Substitutions in a minibinder against a DUF4404 family protein

The target was a DUF4404 family protein from Chromatiales, or possibly one domain of it.

Target sequence: MPTTSREEMEALLAKLRREVADAGELSASQRARIDALQAQIEDRVAAADDQHAETLREQLREHIDEFQRSHPTMTLVLGRILDHLNKMGI

Starting binder, 70 residues: MSKKEEEQVLDLRNKAYTAYVKLEDEGKFSKKEIAEKVEEFGKEYAKKNGLSEEVFKAAMKMHNEDMANQ

The two are predicted to dock like this:
Amino acid sequence: MPTTSREEMEALLAKLRREVADAGELSASQRARIDALQAQIEDRVAAADDQHAETLREQLREHIDEFQRSHPTMTLVLGRILDHLNKMGI
Amino acid sequence: MSKKEEEQVLDLRNKAYTAYVKLEDEGKFSKKEIAEKVEEFGKEYAKKNGLSEEVFKAAMKMHNEDMANQ
């Protein structure tokens, strides 16, 4: 079982990739935005760059709101990622 | 419930989900088996970290609701 915040975040990001790959009914624009968001999350985790932390959290909340009804598993994963970023960034 | 206890509930809820994700990715267990293993993880985590029974039960209830809603 993973025991560190980094290991937990890596598991959640891998889950997010699988959900996006398996998702039906995503437009090309939606897929591009999710891919960009995922890259930003990965950069934040790898670089520990906190200059854009609030912007990233805001983007996560917007995506959760957008996809909550159509893609509940993806938004659950996004919510867990947001929770971890809040814990790390504070 | 105190603020500290509320944070403990959310922490265990998050760890339970991560355990679920890892077990799902292994691809070796049924959904029922995964649920049993995550419950066992939760009990061990609660014992190791001194979580009250109230905190443990709240966290696992929220986890089970998460599983039902995904």

Nothing here was measured in an experiment; all structures and effects on binding are computational predictions.

Design 1. The D66R variant was built from the starting binder, our initial reference, and was predicted to be much the weaker binder. D66, on the binder's third helix, had rested against the target's L76 and formed a salt bridge with its R80. With arginine there, no reliable bound structure emerged. A long, positive side chain beside R80 was presumably a poor match in size, charge or both.

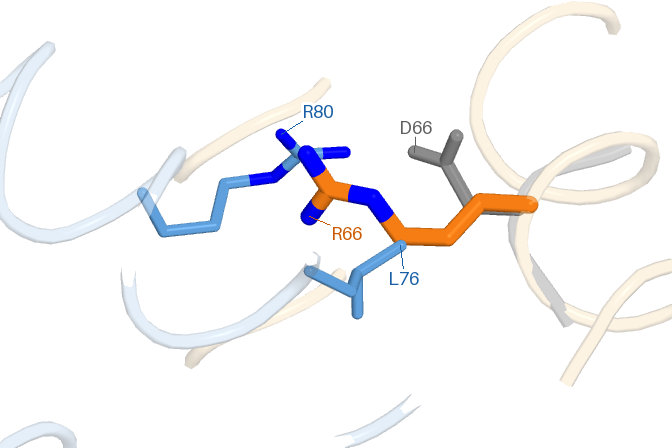
D66R laid onto the reference pose near target L76 and R80, with the old side chain gray, the new one orange and target residues blue. In every panel, a dashed line is a polar contact in that particular model; the discussion ignores those that don't recur across predictions.

Design 2. What T18I produced was tighter predicted binding. On the binder's first helix, threonine had touched the target's P2 and E8; isoleucine kept E8 and reached L12 in place of P2. Elsewhere, binder Q70 gained contact with target L76, while binder N14 lost its hydrogen bond to target R80, and binder Y17 and A19 lost touch with target V77 and M1, respectively. I would infer that placing a hydrocarbon side chain against leucine outweighed those losses. T18I was carried forward in the new reference.

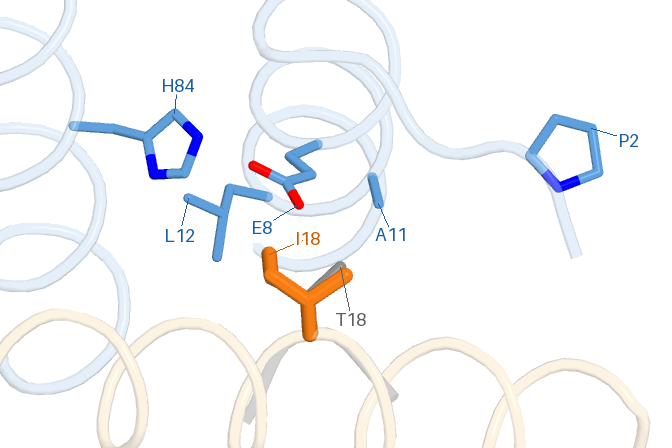
T18I with target P2, E8, A11, L12 and H84.

Design 3. For the R13L variant, predicted binding deteriorated sharply. R13, on the binder's first helix, had sat near the target's R80, so you might have expected relief from removing a like charge. Instead, the leucine variant could not be placed on the target with confidence. The contacts did not explain this, and the reference kept its arginine.

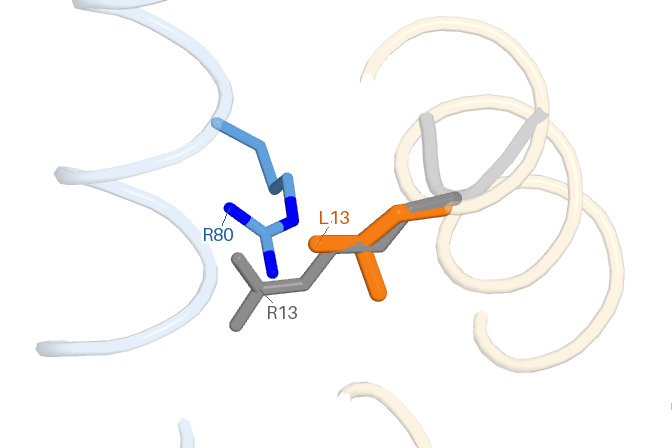
R13L with target R80.

Design 4. For the binder carrying D66Y, the modelled association was strongly disfavored relative to the reference. Tyrosine replaced the small aspartate that lay between the target's L76 and R80, and no dependable pose was found. Although an aromatic ring can lie well against leucine or arginine, this spot may have had too little room for one.

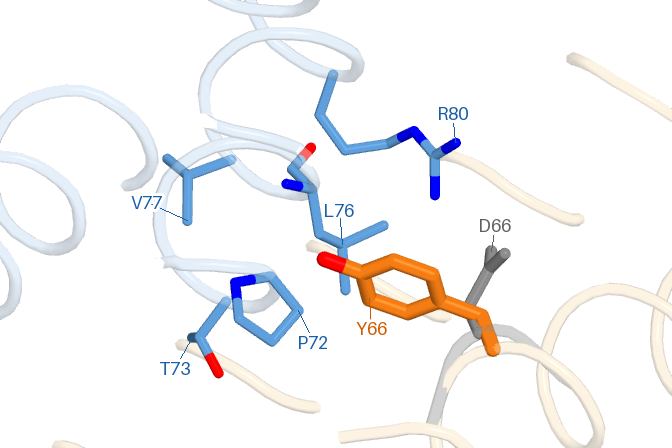
D66Y laid onto the reference pose near target P72, T73, L76, V77 and R80.

Design 5. I'd call D66P a heavy loser for predicted binding. Again there was no trustworthy complex to inspect. Proline offered no polar group to the target's R80, and it lacks the backbone NH that a helix uses for hydrogen bonding. It may therefore have distorted the binder's third helix just where that helix met target L76.

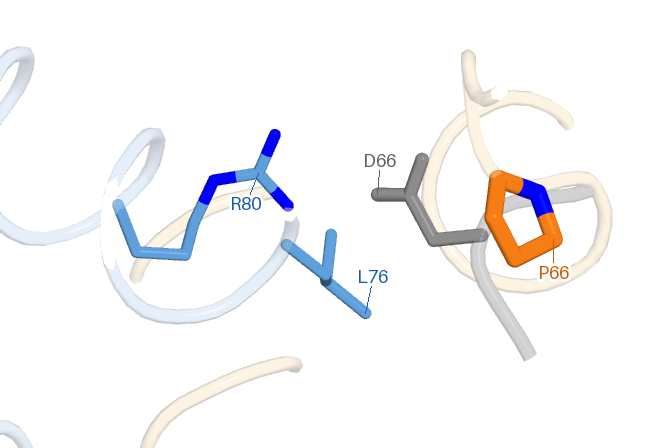
D66P laid onto the reference pose near target L76 and R80.

Design 6. The next substitution was D66N, and the outcome for computed binding was essentially no change. Asparagine stayed against the target's L76 but gave up the salt bridge with R80. Meanwhile, binder R13 settled against target R80 and paired with target D83, and binder Y17 regained target V77. So the charge at position 66 was dispensable here, perhaps because asparagine preserved aspartate's shape and the other contacts compensated. The reference retained D66.

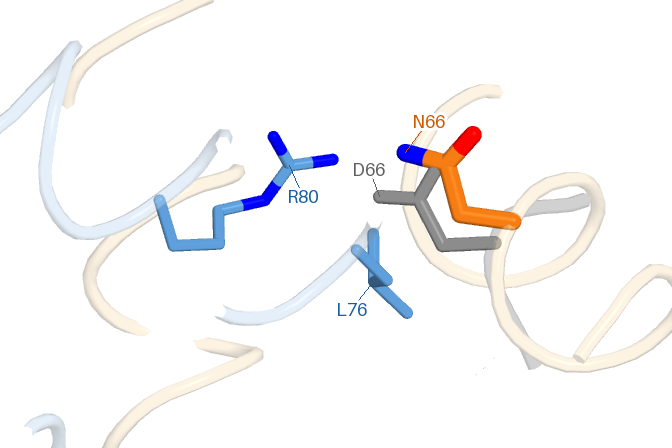
D66N with target L76 and R80.

Design 7. The K15F variant was built from the reference, and toward the target it was predicted to be neither stronger nor weaker. The binder's K15, on the first helix, had lain along the target's E8 and formed a salt bridge with it. Phenylalanine touched the target's N-terminal M1 instead. This looked like an even trade of a charge pair for a hydrophobic contact, and it was not carried forward.

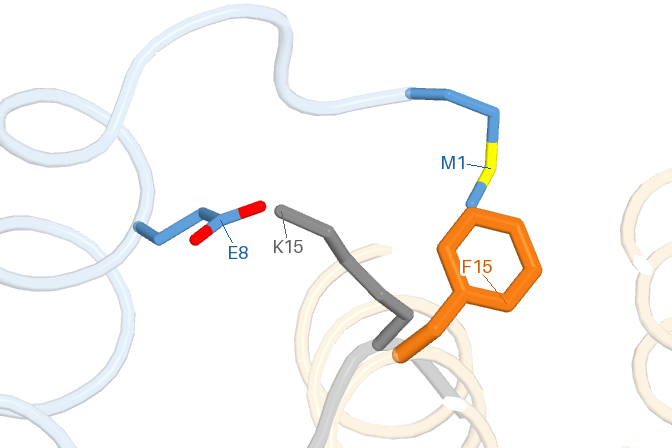
K15F with target M1 and E8.

Design 8. What Y20F produced was weaker predicted binding. Y20, also on the binder's first helix, had only grazed the target's K15, and phenylalanine made no consistent contact with the target. Such a faint contact hardly accounted for the decline. The missing hydroxyl may have mattered near that lysine or within the binder itself. Y20 stayed.

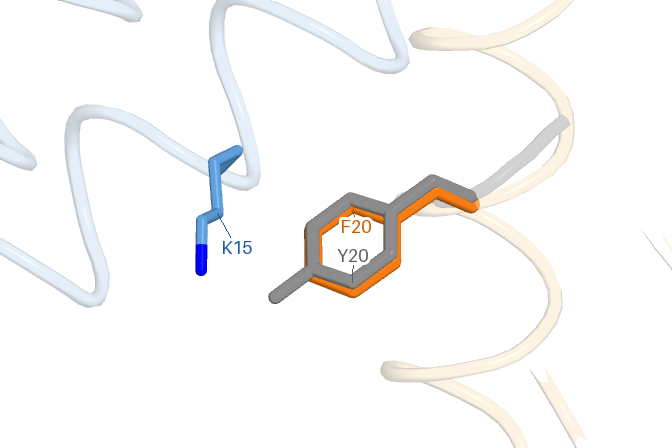
Y20F with target K15.

Design 9. For the R13P variant, binding probably deteriorated, according to the prediction. Proline removed the like charge beside the target's R80 and only brushed that residue. Binder Y17 picked up target V77, and binder K22 picked up target A11, so the contacts alone gave no reason for a loss. Strain from a proline within the first helix was plausible, though that could not explain why leucine had fared even worse. The reference was unchanged.

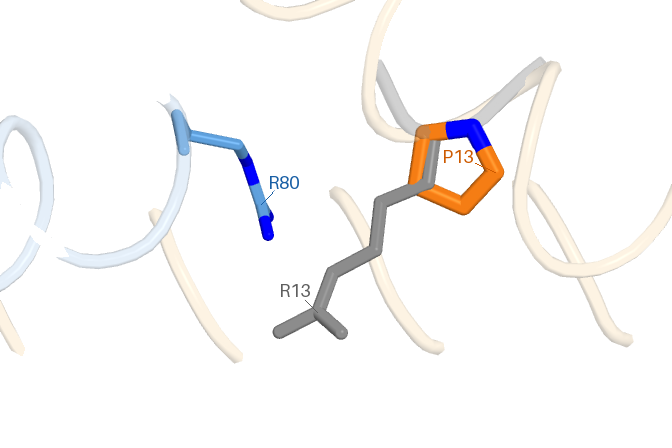
R13P with target R80.

Design 10. For the binder carrying N14F, the predicted association was far less favorable than for the reference. N14, on the first helix, had sat lightly against the target's R80, D83 and K87, and with phenylalanine no convincing bound arrangement appeared. I suspect that this charged patch accommodated a small amide much better than a large nonpolar ring. A lightly engaged residue did not necessarily mark space waiting to be filled.

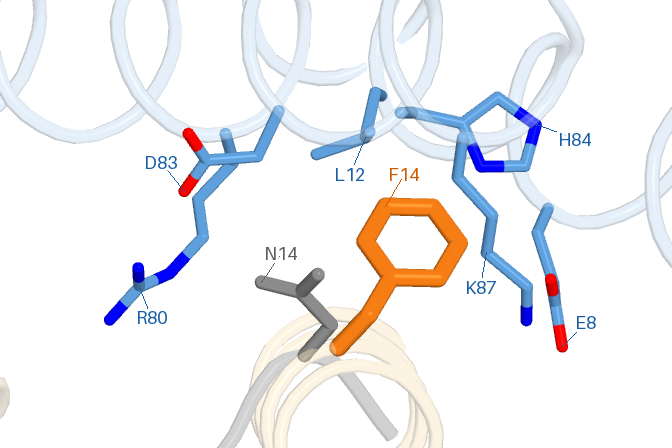
N14F with target E8, L12, R80, D83, H84 and K87.

Design 11. I'd call E24F a loser for predicted binding, and by a wide margin. The binder's E24, farther along the first helix, had formed a salt bridge with the target's K15. Phenylalanine could not supply that pairing, and the variant had no well-defined position on the target. The lost charge, the added bulk or both may have been responsible, and E24 was retained.

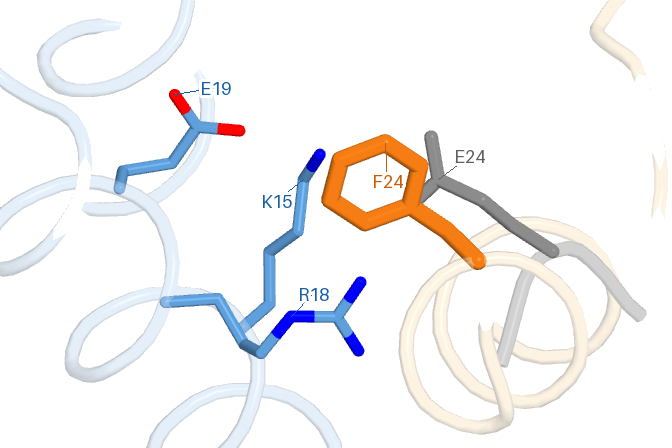
E24F with target K15, R18 and E19.

Design 12. The binder was next given I18W, and the outcome for computed binding was a steep decline. Isoleucine had fitted against the target's E8 and L12, whereas the tryptophan variant yielded no reliable complex. Taken with T18I, this suggested a site that welcomed a moderate hydrophobic side chain but could not hold a large double ring. I18 remained in the reference.

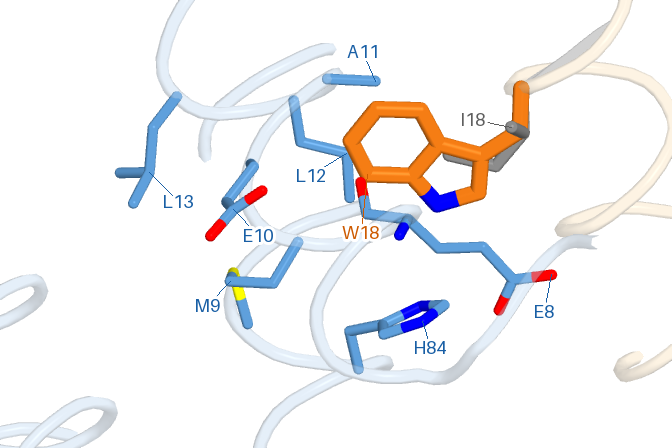
I18W laid onto the reference pose near target E8, M9, A11, L12 and H84.

Design 13. The D66Q variant, built from the reference, was predicted to be by far the weaker binder. The aspartate's contacts with target L76 and R80 gave way to an uncertain pose. Notice that glutamine carries the same amide as the tolerated asparagine, just one methylene farther out. Together with arginine, tyrosine and proline, this pointed to a need for a short, polar side chain more than for a negative charge as such.

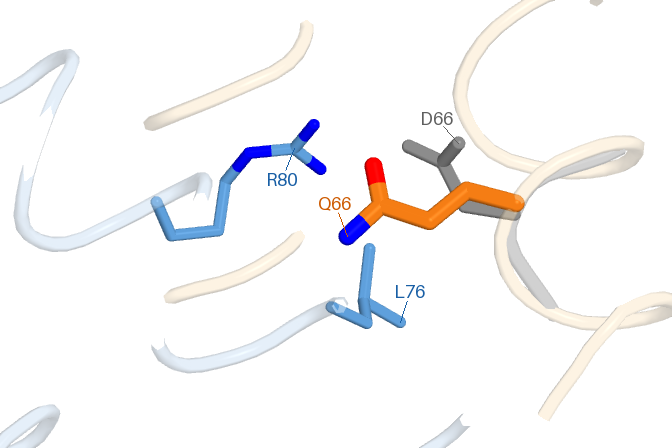
D66Q laid onto the reference pose near target L76 and R80.

Design 14. What Y17Q produced was much weaker predicted binding. Y17, on the binder's first helix, had nestled against the target's L12, L76 and R80, spanning helices from both ends of the target sequence. With glutamine, the complex could no longer be modelled with confidence. A flexible, polar side chain was probably no replacement for a broad ring against the leucines and the arginine's stem.

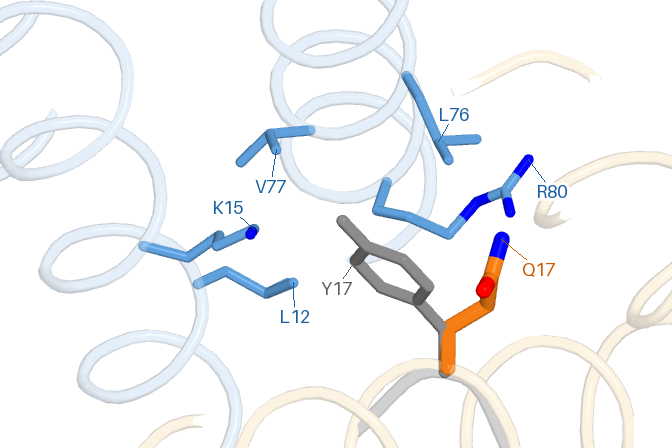
Y17Q laid onto the reference pose near target L12, K15, L76, V77 and R80.

Design 15. For the Y17F variant, predicted binding also deteriorated, though less severely. Phenylalanine kept the target's L12, L76 and R80 and added V77, but binder D25 lost its packing against target R18, and binder Q70 lost target T73. The ring thus seemed enough to preserve the pose, while the hydroxyl contributed something that the local contacts did not reveal. The reference kept Y17.

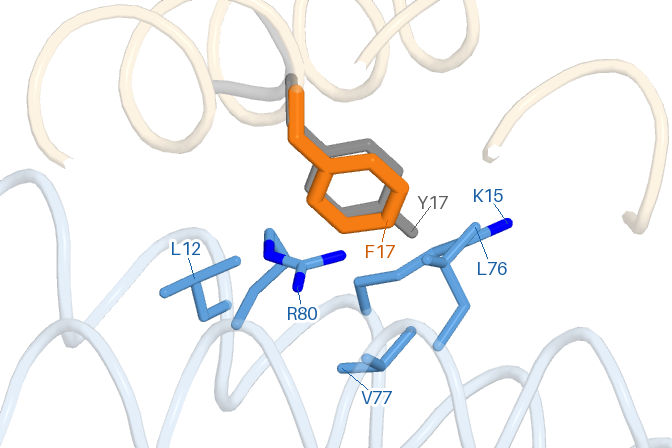
Y17F with target L12, K15, L76, V77 and R80.

Design 16. For the binder carrying D25A, the modelled association was favored over the reference. D25, on the first helix, had leaned on the target's R18 and formed a salt bridge with it; alanine made only glancing contact. The contacts therefore did not explain the gain. One possibility is that an exposed salt bridge was worth little, while alanine, a much better helix former than aspartate, steadied the binding helix. D25A joined T18I in the reference.

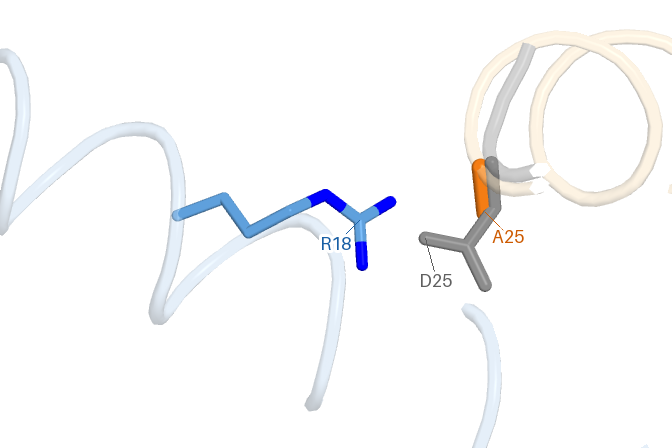
D25A with target R18.

Design 17. I'd call K22T a winner for predicted binding. On the binder's first helix, lysine had scarcely reached the target's A11, whereas threonine sat against M1 and P2 in the target's N-terminal loop. In addition, binder N14 gained a hydrogen bond to target H84, binder Y17 gained target V77, and binder I18 gained target P2. The short, uncharged side chain may have let that loop settle more snugly against the helix. K22T was carried forward along with T18I and D25A.

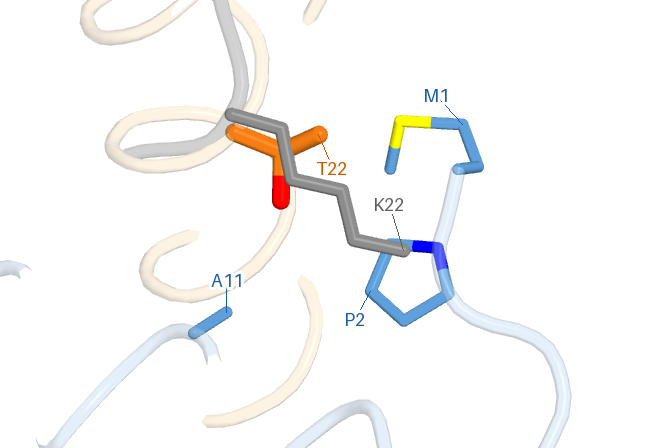
K22T with target M1, P2 and A11.

Design 18. The substitution R13M was then made, and the outcome for predicted binding was no appreciable change. Methionine removed the like charge near the target's R80 and touched it only faintly, while target M1 exchanged contact with binder A19 for binder F41. Since neither leucine, proline nor methionine had helped, that repulsion was apparently not a major burden. Methionine may have been tolerated because it is unbranched and flexible like arginine, though it was also tested on a different reference. R13 stayed.

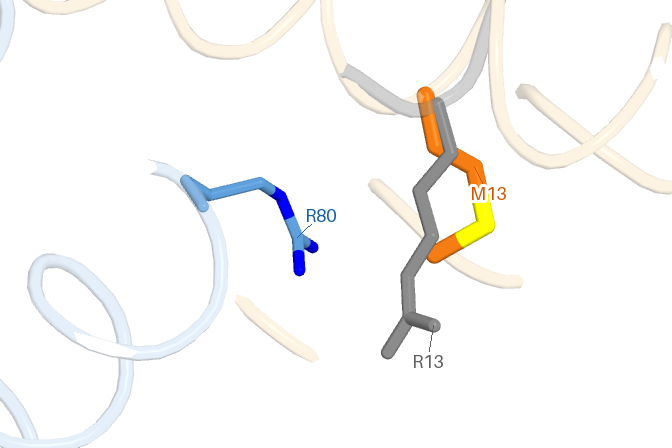
R13M with target R80.

Design 19. The F41L variant was built from the reference and was computed to be neither a stronger nor a weaker binder. F41, on the binder's second helix, had no steady contact with the target, while leucine reached target M1. However, binder A19 lost its own contact with that methionine, and binder N14 lost its hydrogen bond to target H84. The gain and losses seemed to cancel, and F41L was not kept.

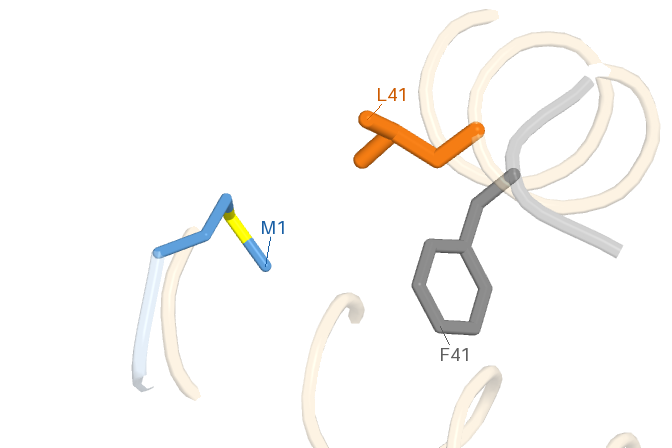
F41L with target M1.

The best design overall was therefore design 17, carrying T18I/K22T/D25A. It was predicted to bind far better than the starting binder, with a confidently modelled interface.

Final sequence: MSKKEEEQVLDLRNKAYIAYVTLEAEGKFSKKEIAEKVEEFGKEYAKKNGLSEEVFKAAMKMHNEDMANQ

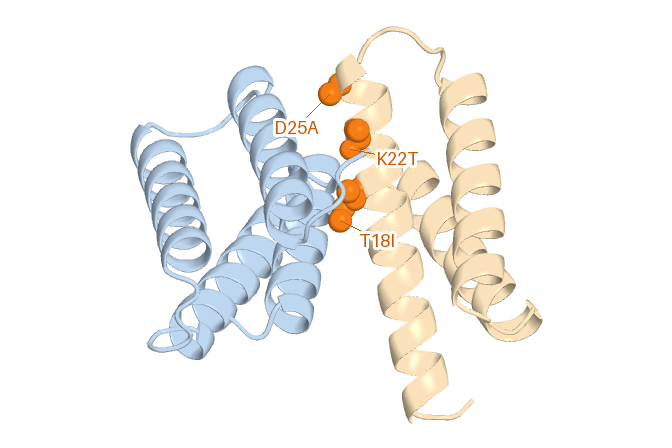
The whole final complex, with the target pale blue, the binder pale orange and the side chains that differ from the start shown as orange spheres.

So what did this target want? The predictions favored an interface carried mainly by the binder's first helix. At its center were tyrosine at 17, against target L12, L76, V77 and R80, and a medium-sized hydrophobic residue, isoleucine, at 18, against target P2, E8 and L12. A small threonine at 22 met the target's M1 and P2. Binder A19 also touched target M1, and binder V21 lay on target A11 and K15, though neither was varied.

Around that center, the predictions favored a small polar residue at binder position 14, facing target H84, and glutamate at 24, paired with target K15. On the third helix, position 66 called for aspartate or asparagine beside target L76 and R80, with binder Q70 nearby on target T73 and L76. Salt bridges differed in their apparent worth. Those from binder K15 and D66 could be traded for other contacts, alanine at 25 did better than the aspartate that had paired with target R18, and the one from binder D11 to target K87 went untested.

The predictions argued against large aromatic rings at binder positions 14, 18 and 24, longer side chains or proline at 66, and leucine or proline at 13, where arginine or methionine served. They also disfavored removing the tyrosine hydroxyl at 17 or 20, and above all giving up the ring at 17.